Student: Which surface of this bacterial DUF2314 domain-containing protein does the nanobody cover?

Target: MEPIFRHIRKSDKEIDKAHRQCSDTINRFIEMVKIGGESTYMAKLSFRDPEKSEQEGMDHIFYLWLSDVLYHPDTNLLSGIFFEIPDGFEKWHQIGQRLGFDPEDVFDWMVIDKGHAKGAYTLRVSRERLATEQERKDFDLYIGVASYE

Starting nanobody: QVQLVESGGGSVQAGGSLRLSCAASGSTSSININGWFRQAPGKEREGVAALIRSSGVTYYADSVKGRFTVSLDNAKNTVYLQMNSLKPEDTALYYCAAARFVNMDDPLNTPFRYWGQGTQVTVSA

Predicted starting complex, target first:
């Protein structure tokens, strides 16, 4: 399973609510990123697939997590690194590229501090949709999370 | 979708000035960086200037520093390129561009997703 990125269908009320929680708490994420430390700082962004969107006449959206999030005080942008790229997206972006984005463009955020996850609002929705507790445990081990706050 | 339309190109003698405009329409609230590019005949397209919309921070190619200024009018949703002390080497087709995401290592080399059709600038000796 590749839980780090997922195509999310339009009109998903639980995901919409989770995204609003991200938006409501984004300043907490930014302050943690500014302080820094040994935690893992991640941001989930939405991307439009331009070829599929033009072929079908409607937006095709997919989501990716970026790692190593930093805050840039000169521009007031956040940035993160691609650690995975969907097939066919390599013409636009590559693994290791540091991409800058507005905090308002963050779809979800996550801070993992010694296995304790903060934020991760849309990720929690996806986790709860797994069929078994064993699948949830396997998911948590895969992403390096021992507990959620 | 974002649509970009350039204007303000034309012919001018060396030492003169021109101001290019780039009017944006559509889903423009998602744009975080604007850029200006140019392409002379037989040459590759090159980045000229870029502007981060939220902060106003600007970037310029070495060849135009001190002569060109990029600016934004938020109310008109229009980006400008003021070009002063023009040289024959500035002759090119000038494009405006826009993107949601920024190449933080080299903002002039951002993979811009939206492009205008271009406006010609011709500088005669």
């Amino acid at each position: 399973m590749e839980p780090i990125f997922r195509h999310i269908r339009k009109s998903d009320k639980e995901i919409d609510k989770a995204h609003r929680q991200c938006s409501d708490t984004i300043n907490r994420f930014i302050e943690m990123v500014k302080i820094g430390g040994e935690s893992t700082y991640m941001a989930k962004l939405s991307f439009r697939d331009p070829e599929k969107s033009e072929q079908e006449g409607m937006d095709h959206i997919f989501y990716l997590w970026l790692s190593d999030v930093l805050y840039h005080p000169d521009t007031n942008l956040l940035s993160g690194i691609f650690f995975e790229i969907p097939d066919g997206f390599e013409k636009w972006h590559q693994i290791g590229q540091r991409l800058g984005f507005d905090p308002e463009d963050v779809f979800d955020w996550m801070v993992i501090d010694k296995g304790h996850a903060k934020g991760a609002y849309t990720l929690r929705v996806s986790r709860e949709r797994l069929a078994t507790e064993q699948e949830r445990k396997d998911f948590d081990l895969y992403i390096g999370v021992a507990s959620y706050e | 979708q974002v649509q970009l339309v350039e204007s303000g190109g034309g012919s001018v003698q060396a030492g003169g000035s021109l101001r290019l405009s780039c009017a944006a329409s559509g889903s423009t609230s998602s744009i975080n960086i604007n850029g200006w590019f140019r392409q002379a005949p037989g040459k590759e397209r090159e980045g000229v200037a870029a502007l981060i919309r939220s902060s106003g921070v600007t970037y310029y190619a070495d060849s135009v520093k001190g002569r060109f200024t990029v600016s934004l009018d938020n109310a008109k949703n229009t980006v400008y390129l003021q070009m002063n002390s023009l040289k024959p080497e500035d002759t090119a087709l000038y494009y405006c561009a826009a993107a949601r995401f920024v190449n933080m290592d080299d903002p002039l080399n951002t993979p811009f997703r939206y492009w205008g059709q271009g406006t010609q600038v011709t500088v005669s000796a």

Tutor: Numbering each chain sequentially, it covers target strands bearing Leu45, Phe47, Leu77 and Arg98 through Phe101, bordered by the Thr75 and Trp92 loops and an acidic helix with Glu104 and Asp105. The structures and binding effects here are computed, so treat them as informed guesses, not measurements.

Student: What does p.Ser55Glu do in the nanobody's CDR2?

Tutor: Predicted affinity is essentially unchanged. Serine rests against target Thr75; glutamate also reaches Asp74 and Asn76, hydrogen bonding to the latter. The extra contacts bring no clear benefit, so the starting design remains our reference.

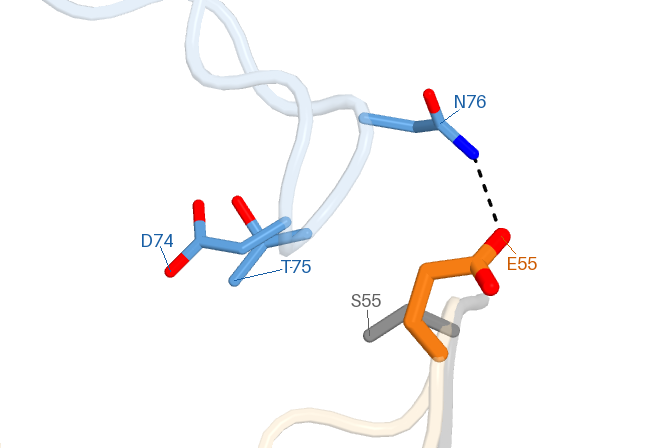
Mutation p.Ser55Glu beside target Asp74, Thr75 and Asn76, with the old side chain gray, the new orange and target residues blue. The close-ups each come from a single predicted structure, whose polar contacts are dashed; a bond that most other predictions lack is treated as absent in the text.

Student: And p.Met104Ser in CDR3?

Tutor: Predicted affinity falls sharply. Methionine lies against target His72 and Gly100, while its backbone hydrogen bonds to that of Arg98. With serine, no reliable pose emerges, suggesting that the long, nonpolar side chain helps seat this loop.

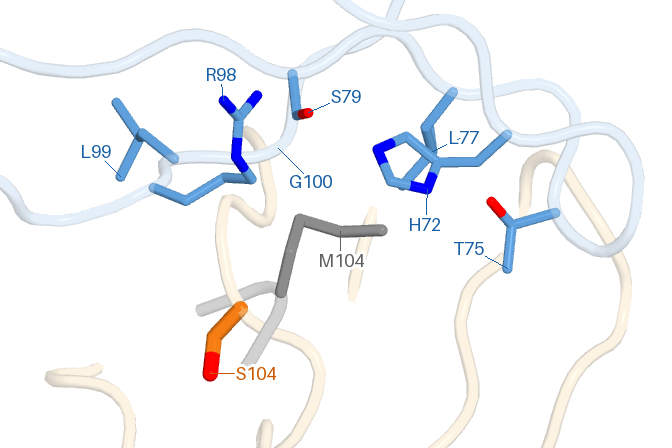
Mutation p.Met104Ser, overlaid on the reference pose, near target His72, Arg98 and Gly100.

Student: What about nearby p.Val102Asn?

Tutor: There is a large fall in predicted affinity, and the binder's placement becomes uncertain. Valine contacts target Leu77 and pairs backbones with Gly100. Its branched, nonpolar shape probably suits this strand-like arrangement better than a polar amide.

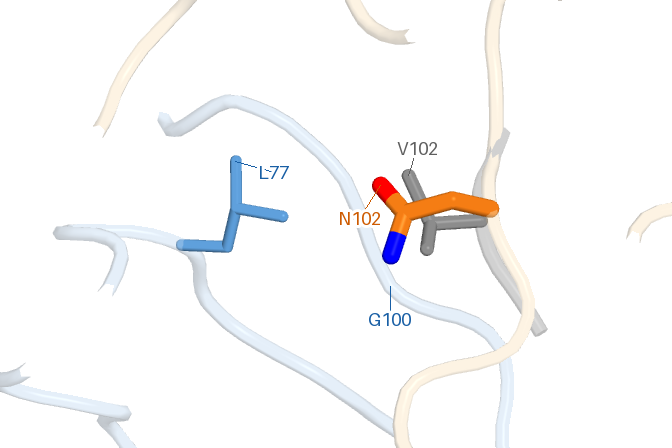
Mutation p.Val102Asn, overlaid on the reference pose, beside target Leu77 and Gly100.

Student: How does p.Ile52Tyr fare in CDR2?

Tutor: Predicted affinity falls. Both side chains touch target Thr75 and Leu77, but with tyrosine, binder Val57 loses Thr75 and binder Val102 loses Leu77. The ring may crowd its neighbours.

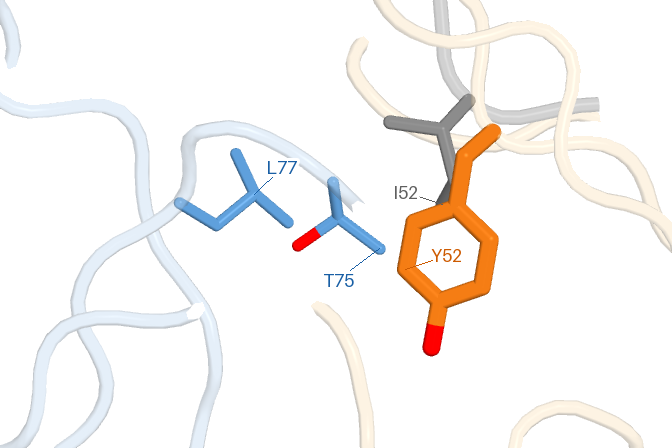
Mutation p.Ile52Tyr beside target Thr75 and Leu77.

Student: Suppose we combine p.Asn32Phe in CDR1 with p.Val102Leu?

Tutor: Predicted affinity falls steeply, with no dependable pose. Phenylalanine cannot make asparagine's hydrogen bond to target Asp105, and leucine may fit differently from valine against target Leu77 and Gly100. Either mutation, or both, could be responsible.

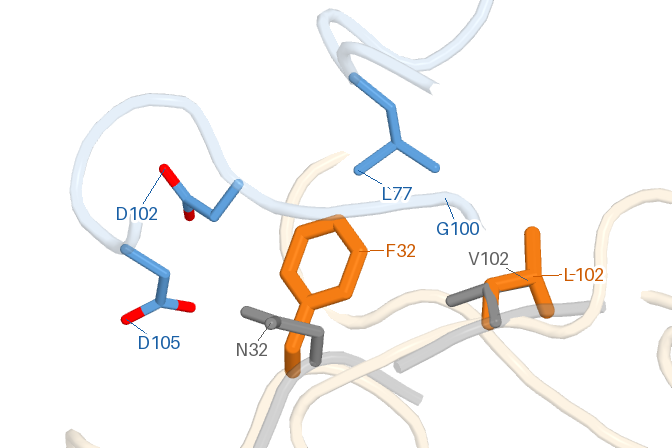
Mutations p.Asn32Phe and p.Val102Leu near target Leu77, Gly100, Asp102 and Asp105.

Student: What happens with p.Arg113Tyr in CDR3?

Tutor: Predicted affinity rises, making this design the reference. Arginine and tyrosine both lean on target Trp92, but an aromatic ring plausibly matches its broad face better. Binder Met104 also picks up packing against target Arg98.

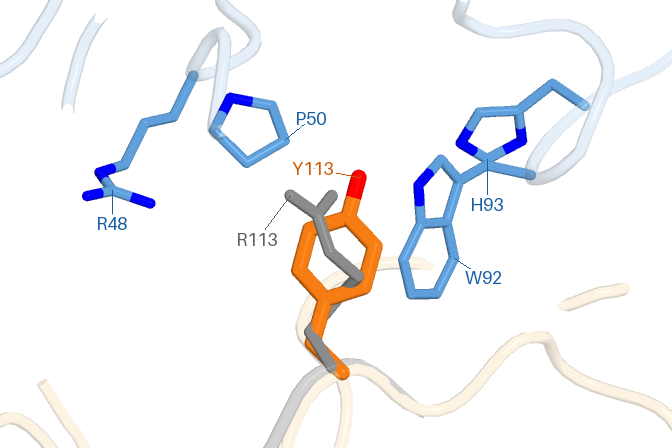
Mutation p.Arg113Tyr near target Arg48, Pro50, Trp92 and His93.

Student: And p.Val57Ser in CDR2?

Tutor: Here predicted affinity falls. Valine sits against target Thr75, whereas serine only grazes it and Asp74, and binder Ile52 loses target Leu77. Valine's methyl groups probably help keep this small cluster together.

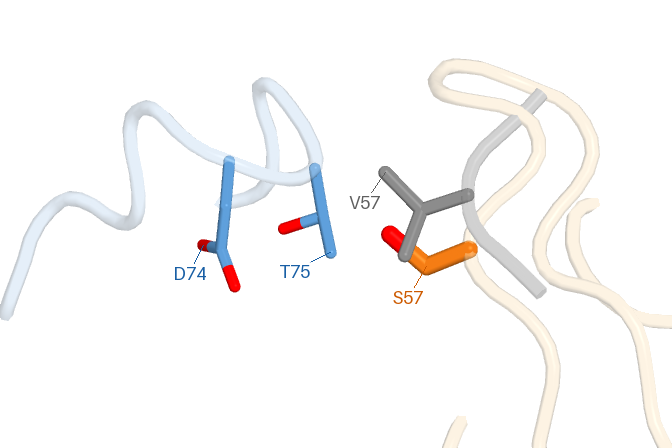
Mutation p.Val57Ser beside target Asp74 and Thr75.

Student: What does p.Tyr59Gly do, further along CDR2?

Tutor: Predicted affinity falls a long way. Tyrosine only brushes target Thr75, and glycine makes no consistent contact, which hardly explains so large an effect. Binder Ile52 again loses target Leu77, so the ring may brace the binder's own surface.

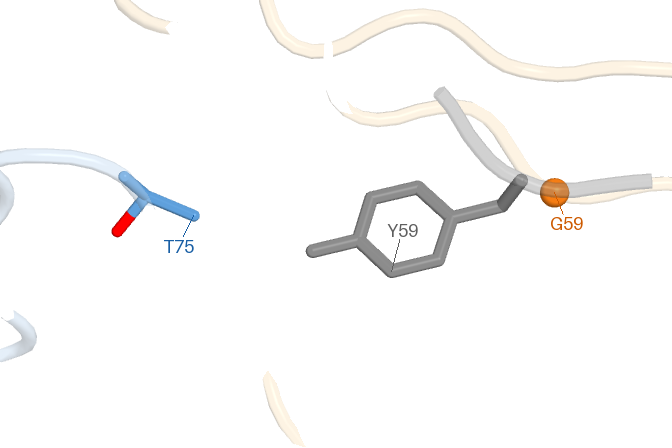
Mutation p.Tyr59Gly near target Thr75.

Student: How about p.Ile52Gln?

Tutor: This gives a fall in predicted affinity. Glutamine keeps isoleucine's contacts with target Thr75 and Leu77, but binder Ser54 loses its hydrogen bond to the Thr75 backbone. Taken with tyrosine, this suggests the spot prefers a compact, nonpolar side chain.

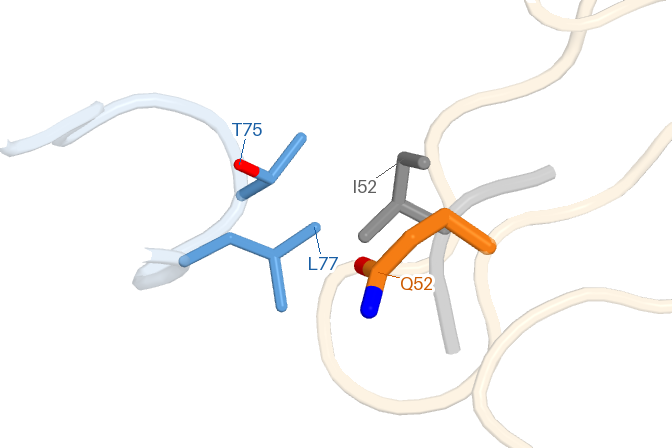
Mutation p.Ile52Gln beside target Thr75 and Leu77.

Student: And p.Ile52Thr together with p.Asp105Leu in the binder's CDR3?

Tutor: Predicted affinity falls heavily, and no convincing pose remains. Threonine offers target Thr75 and Leu77 less nonpolar surface than isoleucine, while leucine removes a charge that lay at the edge of contact with target Arg98. Their effects cannot be separated.

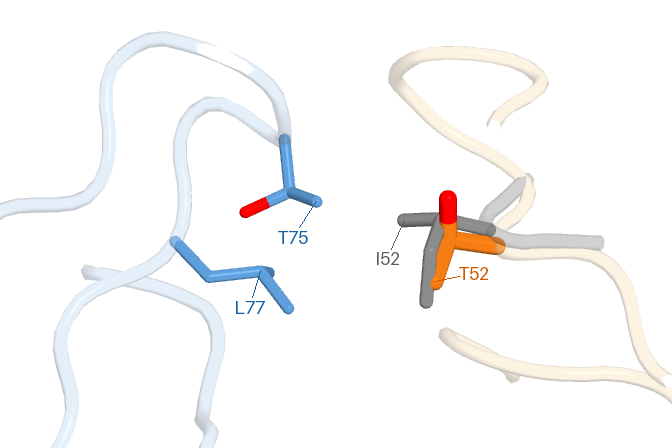
Mutation p.Ile52Thr beside target Thr75 and Leu77.

Student: What comes of p.Tyr113Asp?

Tutor: Predicted affinity falls. Tyrosine lies against target Trp92, while aspartate finds no lasting partner. It is probably too short and polar to cover the indole ring, which even arginine reaches.

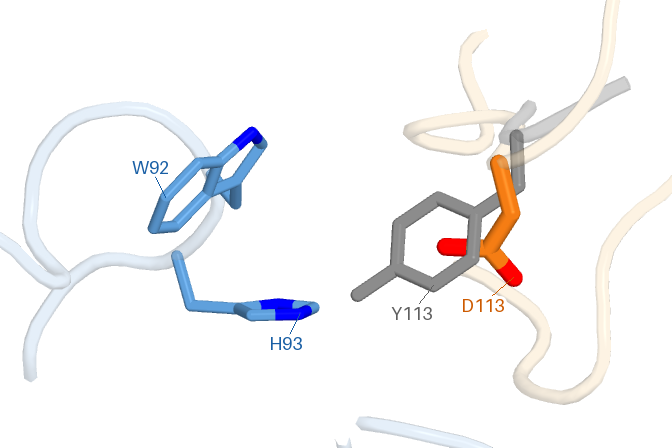
Mutation p.Tyr113Asp near target Trp92 and His93.

Student: What about p.Asn32Lys in CDR1?

Tutor: Predicted affinity rises, and this becomes the reference, retaining binder Tyr113. Asparagine hydrogen bonds to target Asp105; lysine forms salt bridges with both Glu104 and Asp105. Its reach and positive charge appear to suit that acidic helix.

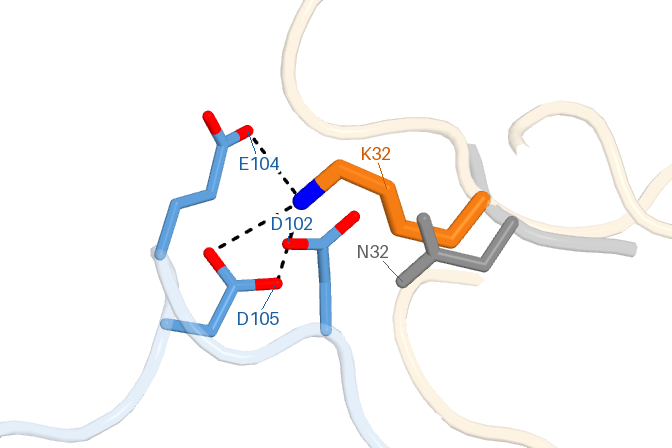
Mutation p.Asn32Lys near target Asp102, Glu104 and Asp105.

Student: How does p.Ser55Trp compare?

Tutor: Predicted affinity falls. Serine touches only target Thr75, while tryptophan spreads from Pro73 to Asn76, but binder Met104 loses its packing on target Arg98. The bulk may shift the binder. As with glutamate, touching more of this loop brings no predicted gain.

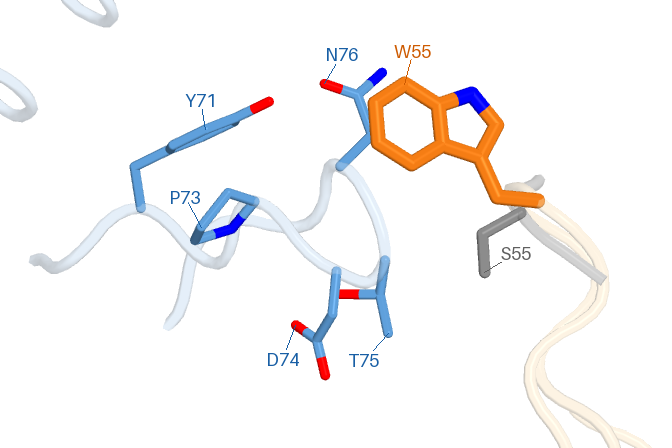
Mutation p.Ser55Trp near target Tyr71 and Pro73 through Asn76.

Student: And p.Phe101Trp with p.Pro111Asn, both in CDR3?

Tutor: Together they bring a rise in predicted affinity, and both join the reference. Tryptophan keeps phenylalanine's contacts with target Leu45, Phe47, Leu99 and Phe101, adding Asp105. Proline only skims target Trp92, His93 and Gln97, whereas asparagine hydrogen bonds to the Trp92 backbone. The larger ring, the new bond or both could account for it.

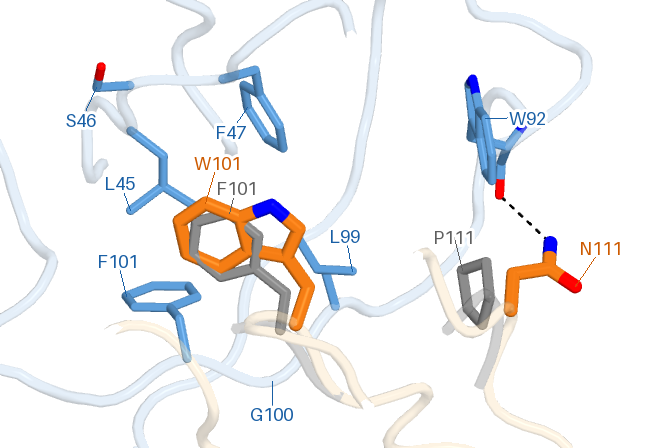
Mutations p.Phe101Trp and p.Pro111Asn near target Leu45, Phe47, Trp92, Leu99 and Phe101.

Student: What does p.Arg100His do in CDR3?

Tutor: Predicted affinity falls. Histidine touches target Asp105, as arginine does, and adds a hydrogen bond to it. Binder Lys32 gains a salt bridge to target Asp102, but binder Tyr113 loses a hydrogen bond to target His93. The contacts give no clear explanation, though mostly neutral histidine may complement this acidic patch less well.

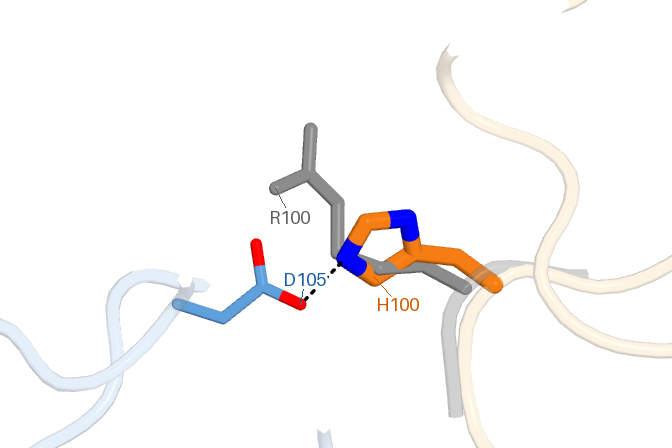
Mutation p.Arg100His beside target Asp105.

Student: Which design comes out best overall?

Tutor: The one carrying p.Asn32Lys, p.Phe101Trp, p.Pro111Asn and p.Arg113Tyr. Its predicted affinity is far above the starting design's, and its interface is modelled with confidence.

Final nanobody: QVQLVESGGGSVQAGGSLRLSCAASGSTSSIKINGWFRQAPGKEREGVAALIRSSGVTYYADSVKGRFTVSLDNAKNTVYLQMNSLKPEDTALYYCAAARWVNMDDPLNTNFYYWGQGTQVTVSA

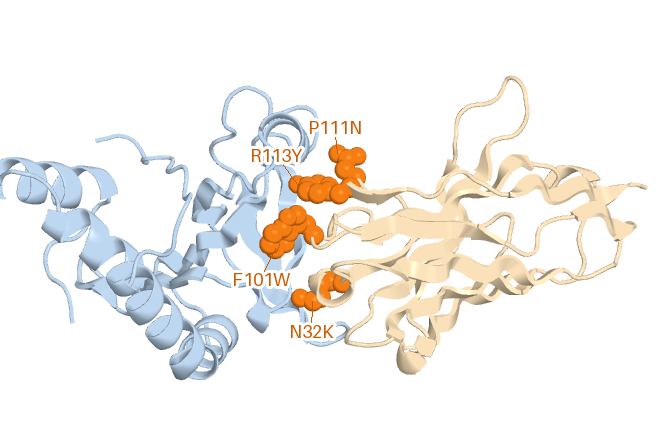
The final complex, with the target pale blue, the binder pale orange and side chains differing from the start as orange spheres.

Student: So what does this target want from a binder?

Tutor: The predictions favor a CDR3 that pairs backbones with target Arg98 and Gly100, supported by nonpolar binder Val102 and Met104, with an aromatic at binder position 101 covering target Leu45, Phe47, Leu99 and Phe101. The acidic helix suits positive binder residues, Lys32 and Arg100. Target Trp92 suits a ring at binder position 113 and accepts a hydrogen bond from binder Asn111, although the benefits of Asn111 and Trp101 are seen only together. Around target Thr75 and Leu77, the predictions favor compact, nonpolar binder Ile52 and Val57, with Tyr59 kept. They argue against short polar replacements at binder positions 57, 102, 104 and 113, glutamine at 52, and bulky rings at 52 or 55, however much surface those touch.